The starting design is a 69-residue minibinder with four helices, set against an anti-sigma factor antagonist from Nitrospirota.

Target: MQVSERQEGDATIVKLEGRFDFANRRVFKDTIDRVQSSSSQRVILDLEGVSFVDSSALGLLVIAHQQFKTRQQRLSLAHPQPYVRQVLELANVPKMIPVYSTVREAVAAAGEAMTAVR

Starting binder: SPLSAAEMREAIERMEAGGDSPTEELRAYFGDDPLSLLSLSPEQRERIDRVLERLHEYAKREGLVEDDQ

Predicted structure:
Amino acid sequence: MQVSERQEGDATIVKLEGRFDFANRRVFKDTIDRVQSSSSQRVILDLEGVSFVDSSALGLLVIAHQQFKTRQQRLSLAHPQPYVRQVLELANVPKMIPVYSTVREAVAAAGEAMTAVR
Amino acid sequence: SPLSAAEMREAIERMEAGGDSPTEELRAYFGDDPLSLLSLSPEQRERIDRVLERLHEYAKREGLVEDDQ
């Protein structure tokens, strides 16, 4: 799994590419810890490049959400492929972590996302 | 994105018409609260992951996920 980071406005965009699964859990965890330390208040995971998620990835998203929340940072997800989107919906992830169709929507909705989508 | 949630739902419906119900299996494990994902046993994780692989293979055959080489 490849990870890249960029800034858009006051949001840090973390792009994941490849499989988001148990084998890549360390890469994800290290990325989240690094981003949490960087003082950005808003973090968006760009899922466009993610082809597969497993049960470990779903759990890691929940952990990351809780980890960011304890430091008053906000996690959202953007641009999941239809397979990944369906898996997220089945796991009820959108009830906890906002999911946007595009990164642009996620960036634009950052302040509103905290009031409109839980 | 050119791929849509509606296309994925229709593909799942075709799979379920064939007698395989992966969404029902996953709902039995996932529950209503995503926090329950943190309490899954190793056996539950293994079962979920098998269903997710089946669903992923079907989605690939239907062109609903981009190939990750």

Binder helix 4 runs across target Phe52, Ser55 and Tyr83, while helix 3 and the preceding loop cover a hydrophobic patch around target Leu58, Val62 and Met96. Helices 1 and 2 rest on target Gln86 and Leu90, respectively. None of these binders has been made or assayed, so all structures and binding effects are predictions. Each round modifies the baseline, meaning the best design so far, and substitutions are always in the binder.

Round 1 combines Asp20Gln, Leu35Ile and Gln44Lys. Of these, only Leu35 has a steady contact, with target Met96. Predicted binding is essentially unchanged, and the starting design stays the baseline. Ile35 only grazes target Val62, Gln66 and Met96, so close packing here may be dispensable.

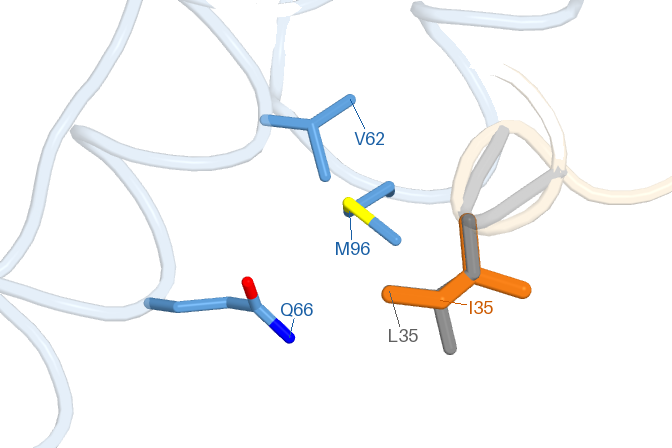
Leu35Ile near target Val62, Gln66 and Met96, with the old side chain gray, the new one orange and target residues blue. These views use one predicted model apiece and draw its polar contacts as dashes; a bond that most other predictions lack is treated as absent in the text.

Round 2 makes Glu53Asp, His56Ile and Val65His. Glu53 forms a salt bridge with target Arg19, His56 hydrogen-bonds to the backbone of target Ser51, and Val65 lies against target Ser51 and Tyr83. The modelled interface deteriorates sharply. Both polar links vanish, and His65 finds no steady partner. Aspartate is probably too short to bridge, and isoleucine's side chain cannot hydrogen-bond, though the effects cannot be separated.

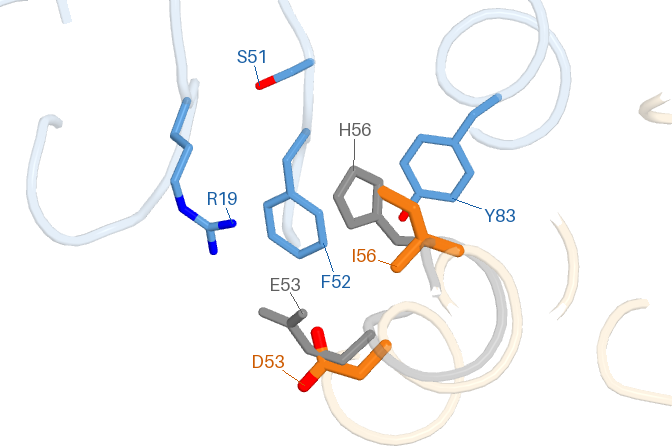
His56Ile and Glu53Asp with target Arg19, Ser51, Phe52 and Tyr83.

In round 3, Ile48Val and Leu55Ile alter residues touching target Ser55 and Tyr83, respectively. Predicted binding is reduced. Both contacts survive, but binder Leu52 loses target Phe52 and binder Arg27 loses target Leu90. Small changes of shape may disturb how helix 4 sits.

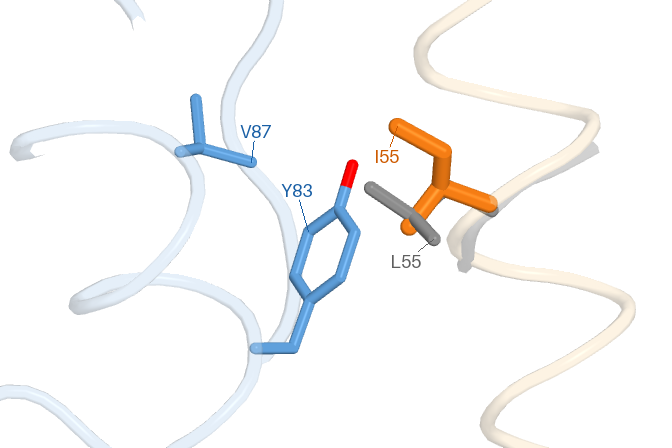
Leu55Ile beside target Tyr83 and Val87.

Round 4 pairs Ala5Gly with Asp49Glu. Ala5 brushes target Arg85, while Asp49 hydrogen-bonds to target Ser55, including its backbone, despite the like charge of target Asp54 nearby. The pair is predicted to diminish binding greatly. The pose shifts, neither new residue holds a contact, and the salt bridge to target Arg19 goes. Glutamate's extra carbon plausibly spoils the hydrogen-bond geometry.

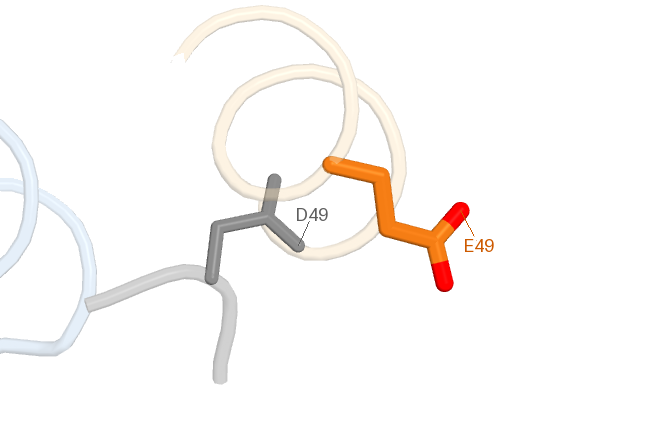
Asp49Glu, with the old binder laid onto the new pose and no target residue close enough to draw.

Round 5 brings Ser4Phe, at a residue skimming target Pro82, and Leu37Trp, at one lying on target Leu58. Predicted binding falls steeply. Both aromatic rings pack on those same partners, but binder Phe30 loses target Leu58 and binder Arg27 loses target Leu90. Tryptophan may be crowding out its neighbor.

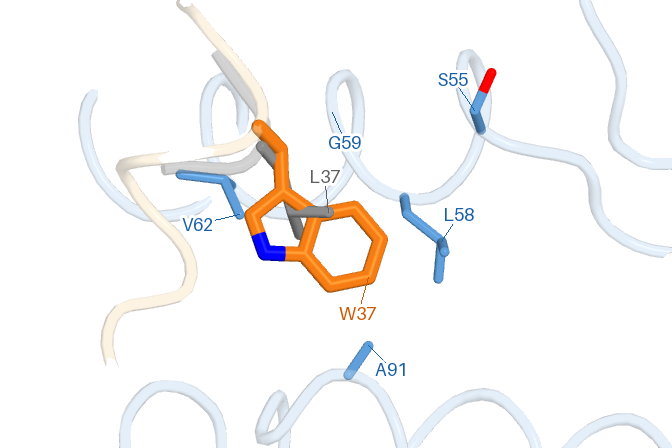
Leu37Trp among target Ser55, Leu58, Gly59, Val62 and Ala91.

Round 6 tries Ile12Gln and Asp68Thr. Ile12 rests on target Gln86, and Asp68 hydrogen-bonds to target Ser51. Predicted binding stays about level, and neither is kept. The first contact fades and the second disappears, while binder Leu64 gains packing on target Pro82 and a backbone hydrogen bond with target Tyr83. The tail may compensate by rearranging.

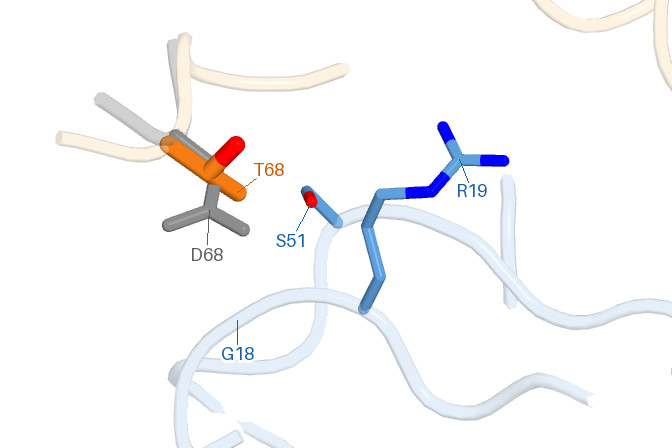
Asp68Thr near target Gly18, Arg19 and Ser51.

Round 7 combines Glu25Ile, at a position without steady target contact, and His56Met, replacing the hydrogen-bond partner of target Ser51. The modelled interface deteriorates. Like isoleucine earlier, Met56 packs on target Phe52 and Tyr83 but lacks that bond, suggesting that hydrophobic bulk cannot replace histidine's polar ring.

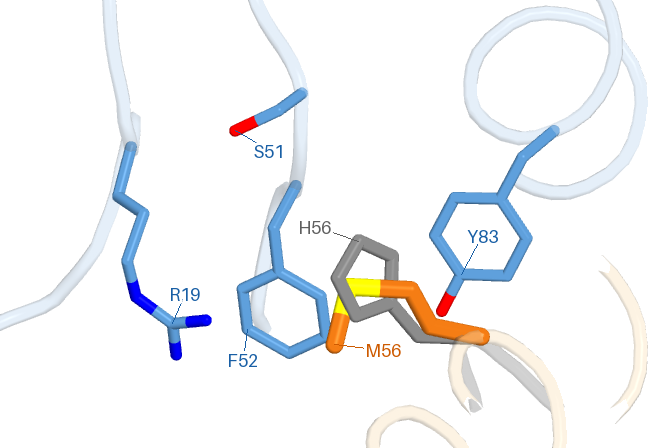
His56Met with target Arg19, Ser51, Phe52 and Tyr83.

Round 8 makes Leu38Gln, Leu52Phe and Leu64Val. Leu38 covers target Gly59, Val62 and Ile63; Leu52 sits among target Phe52, Asp54 and Val87; Leu64 lightly touches target Pro82 and Tyr83. Predicted binding is greatly reduced. Gln38 loses target Gly59, Val64 loses contact, and the new ring trades target Phe52 for target Ser55 and Leu58. An amide on a hydrophobic patch and an oversized central residue are both plausible causes.

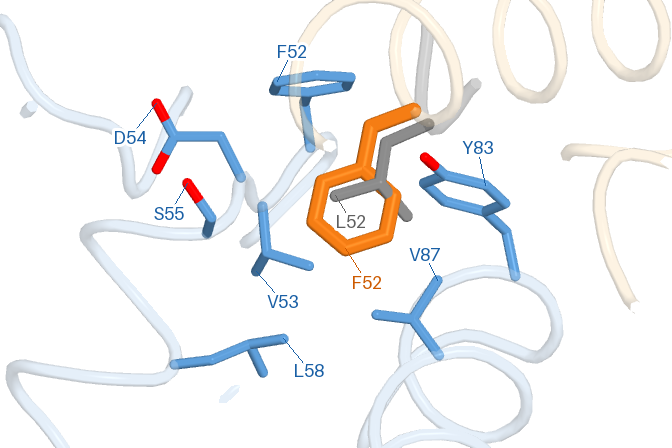
Leu52Phe among target Phe52, Asp54, Ser55, Leu58, Tyr83 and Val87.

Round 9 introduces Leu26Met, Asp49Asn and Ala59Phe, whose original residues respectively graze target Leu90, hydrogen-bond to target Ser55 and pack on target Tyr83. The set is predicted to diminish binding. Yet Met26 packs more closely, Asn49 keeps the hydrogen bonds without the charge repulsion, and Phe59 adds target Pro82 and Gln86. Binder Met8 does lose target Tyr83, but the contacts offer no clear explanation.

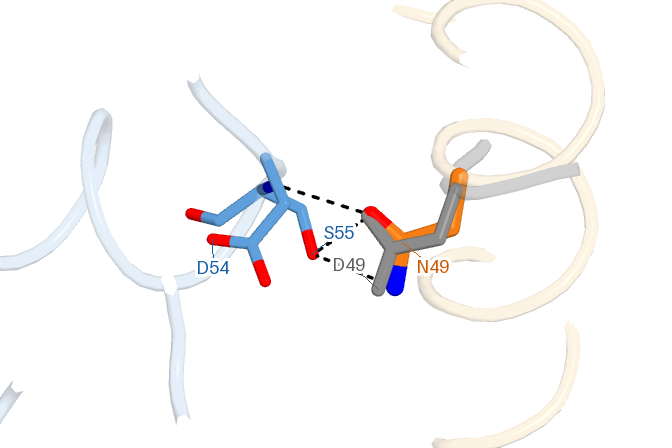
Asp49Asn beside target Asp54 and Ser55.

In round 10, Arg9Lys changes a residue brushing target Gln86, and Leu55Ala one packed on target Tyr83. Predicted binding drops. Lys9 has no steady contact, Ala55 scarcely reaches the tyrosine, and binder Ala59 loses it too. Alanine probably leaves that ring poorly covered.

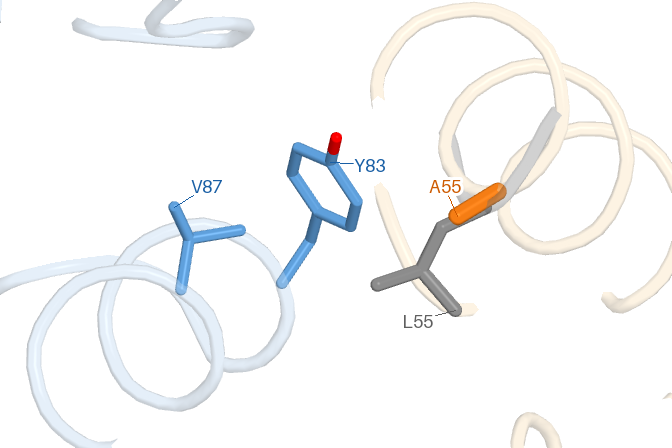
Leu55Ala beside target Tyr83 and Val87.

Round 11 pairs Gly31Leu with Asp49Arg. The backbone of Gly31 hydrogen-bonds to target Asn92, and Asp49 engages target Ser55. Predicted binding is severely reduced. No reliable pose emerges, so contacts cannot be read. Arginine may be too long despite complementing the charge of target Asp54, or the loop may need glycine's flexibility.

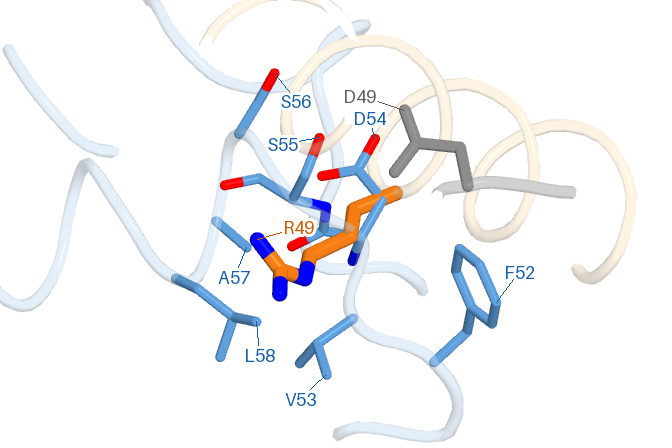
Asp49Arg, with the variant laid onto the earlier design's pose, near target Phe52, Asp54, Ser55 and Ser56.

Round 12 tests Leu37Asn and Glu53Phe. Leu37 lies on target Leu58, while Glu53 pairs with target Arg19 and touches target Phe52. The modelled interface deteriorates. Asn37 keeps its contact, but Phe53 only skims target Phe52 and cannot form a salt bridge. As with Asp53, that missing bridge is a likely contributor.

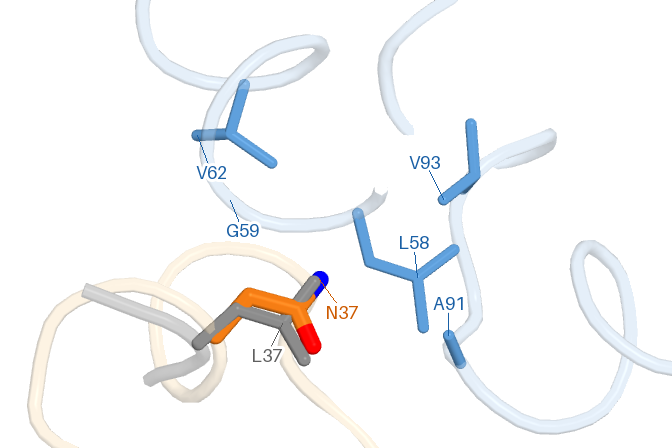
Leu37Asn among target Leu58, Gly59, Val62, Ala91 and Val93.

Round 13 makes Leu26Val and Pro34Val. Leu26 grazes target Leu90, and Pro34 sits against target Asn92 and Met96. A large loss of binding is predicted. Both valines pack on the target, Val34 adding target Val93, but helix 1 loses contacts with target Pro82, Tyr83 and Gln86. Perhaps the substitutions alter how the binder's helices fit together.

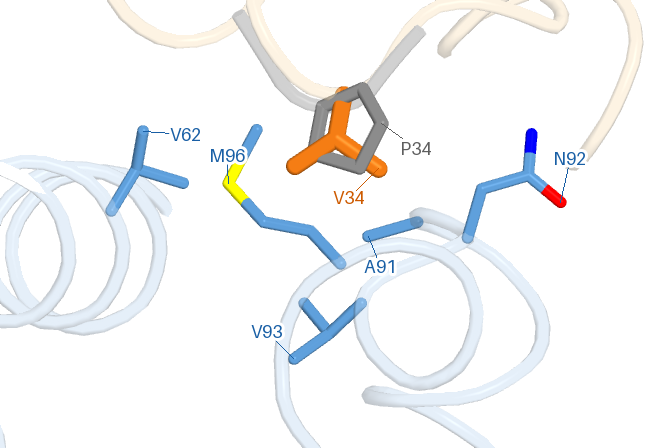
Pro34Val with target Val62, Asn92, Val93 and Met96.

Round 14 combines Ala5Asp and Arg9Lys, at residues lightly touching target Arg85 and Gln86, respectively. Predicted binding is improved, and this becomes the baseline. Contacts remain faint, with Asp5 near target Pro82 and Arg85, and Lys9 near target Gln86. Attraction between the aspartate and arginine could help, although no salt bridge appears. The return of Arg9Lys also points to Leu55Ala as the likelier problem in round 10.

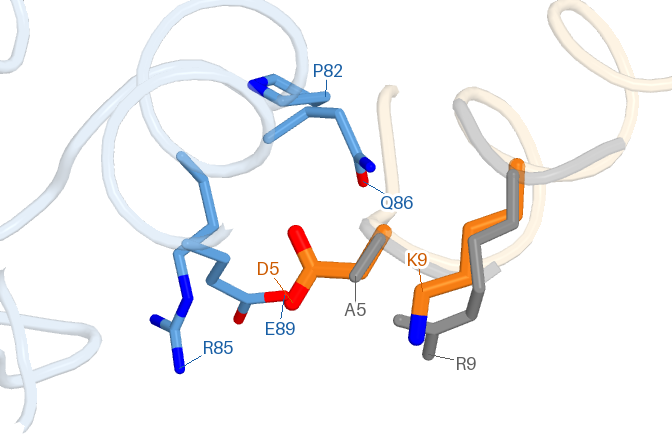
Ala5Asp and Arg9Lys near target Pro82, Arg85, Gln86 and Glu89.

Round 15 adds Leu3Thr, Val65Ile and Glu66Thr. Leu3 has no steady contact, Val65 touches target Ser51 and Tyr83, and the backbone of Glu66 hydrogen-bonds to target Gln81. The trio is predicted to boost binding and joins the baseline. Ile65 keeps only target Tyr83, Thr66 retains the backbone bond, and binder Lys9 now packs on target Gln86. Isoleucine may cover the tyrosine better, but no single substitution can be credited.

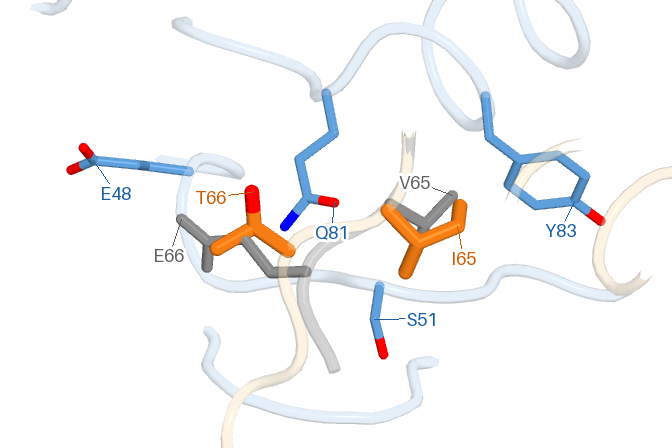
Val65Ile and Glu66Thr near target Glu48, Ser51, Gln81 and Tyr83.

Round 16 tries Ser4Thr, Ile48Val and Ala59Gly, at residues meeting target Pro82 (faintly), Ser55 and Tyr83, respectively. Predicted binding is reduced. Thr4 packs on the proline and Val48 keeps the serine, but Gly59 loses the tyrosine. Glycine may also loosen helix 4.

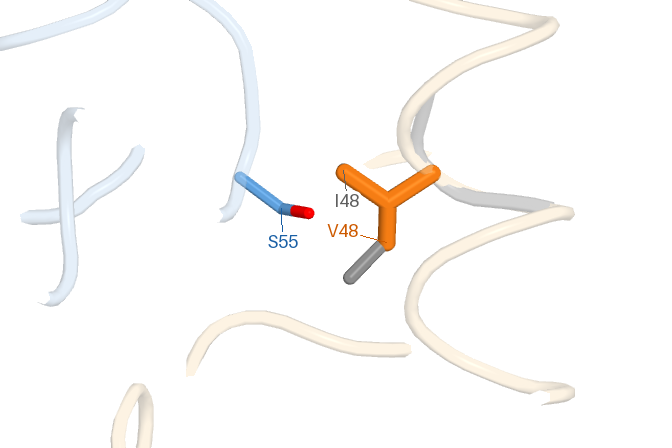
Ile48Val beside target Ser55.

Round 17 pairs Phe30Leu with Leu55Lys. Phe30 spans target Leu58, Leu90 and Ala91, and Leu55 lies on target Tyr83. The modelled interface deteriorates markedly. Leu30 no longer reaches target Leu58, and although Lys55 still touches the tyrosine, binder Ala59 does not. A smaller side chain at one hydrophobic site and a charge at another could both hurt.

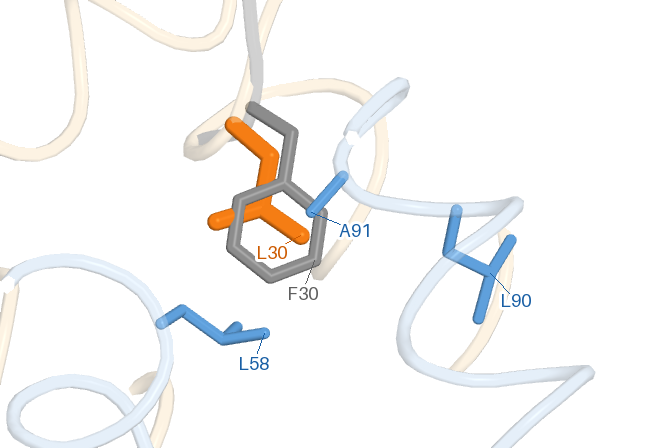
Phe30Leu with target Leu58, Leu90 and Ala91.

Round 18 makes Asp5Tyr, Phe30Val and Asp49Ser. Asp5 brushes target Pro82 and Arg85, Phe30 covers target Leu58, Leu90 and Ala91, and Asp49 hydrogen-bonds to target Ser55. Predicted binding is much reduced. Tyr5 packs on target Arg85, Gln86 and Glu89, hydrogen-bonding to the glutamine, and Ser49 keeps the bonds to target Ser55. Val30, however, retains only target Ala91, so lost hydrophobic coverage probably outweighs the gains.

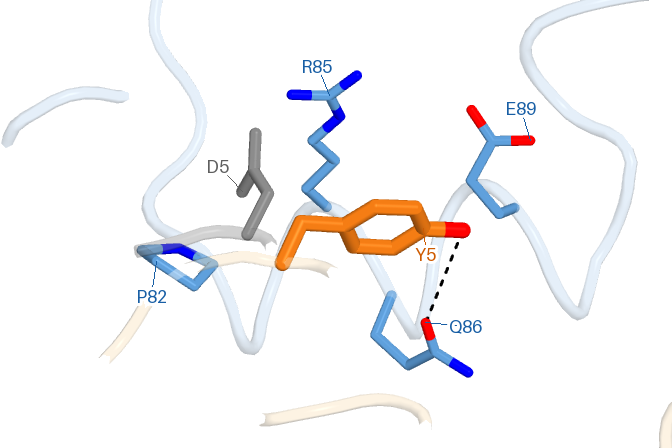
Asp5Tyr with target Pro82, Arg85, Gln86 and Glu89.

Round 19 combines Tyr29Val, at a position without steady target contact, and Leu55Ile, against target Tyr83. Binding is predicted to diminish. Ile55 keeps the tyrosine, but binder Leu37, Arg45 and Ala59 each lose packing. Every replacement of Leu55 accompanies a decline, suggesting that leucine's shape matters, though none is tested alone.

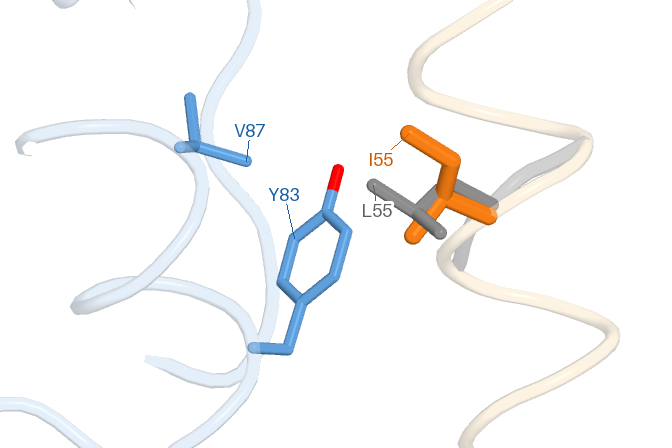
Leu55Ile next to target Tyr83 and Val87.

The best design is therefore the round 15 baseline, carrying Leu3Thr, Ala5Asp, Arg9Lys, Val65Ile and Glu66Thr. Its interface is confidently modelled, and its predicted binding is improved over the start.

Final binder: SPTSDAEMKEAIERMEAGGDSPTEELRAYFGDDPLSLLSLSPEQRERIDRVLERLHEYAKREGLITDDQ

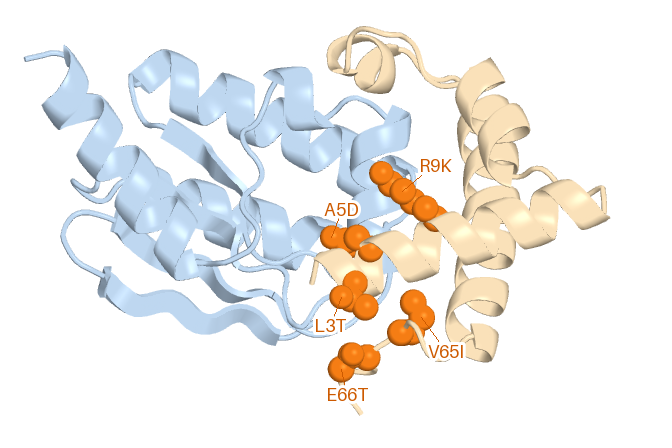
The final complex, with the target pale blue, the binder pale orange and side chains that differ from the start as orange spheres.

For this target, the predictions favor keeping the central interface and tuning its edges, with the caveat that every round changes several residues. Binder Phe30, Pro34, Leu37 and Leu38 supply well-fitted hydrophobic cover from target Leu58 to Met96, and Gly31 supplies a backbone bond to target Asn92. Along helix 4, the preferred packing residues are Ile48 on target Ser55, Leu52 on target Phe52 and Val87, and Leu55 and Ala59 on target Tyr83. The favored polar partners are a short Asp49 for target Ser55, a longer Glu53 for target Arg19, and His56 for the backbone of target Ser51. At the rim, the best design has an acid near target Arg85, a lysine on target Gln86 and an isoleucine on target Tyr83. The models argue against lengthening binder residue 49, shrinking Phe30, removing those polar links, or adding large rings merely to gain contacts.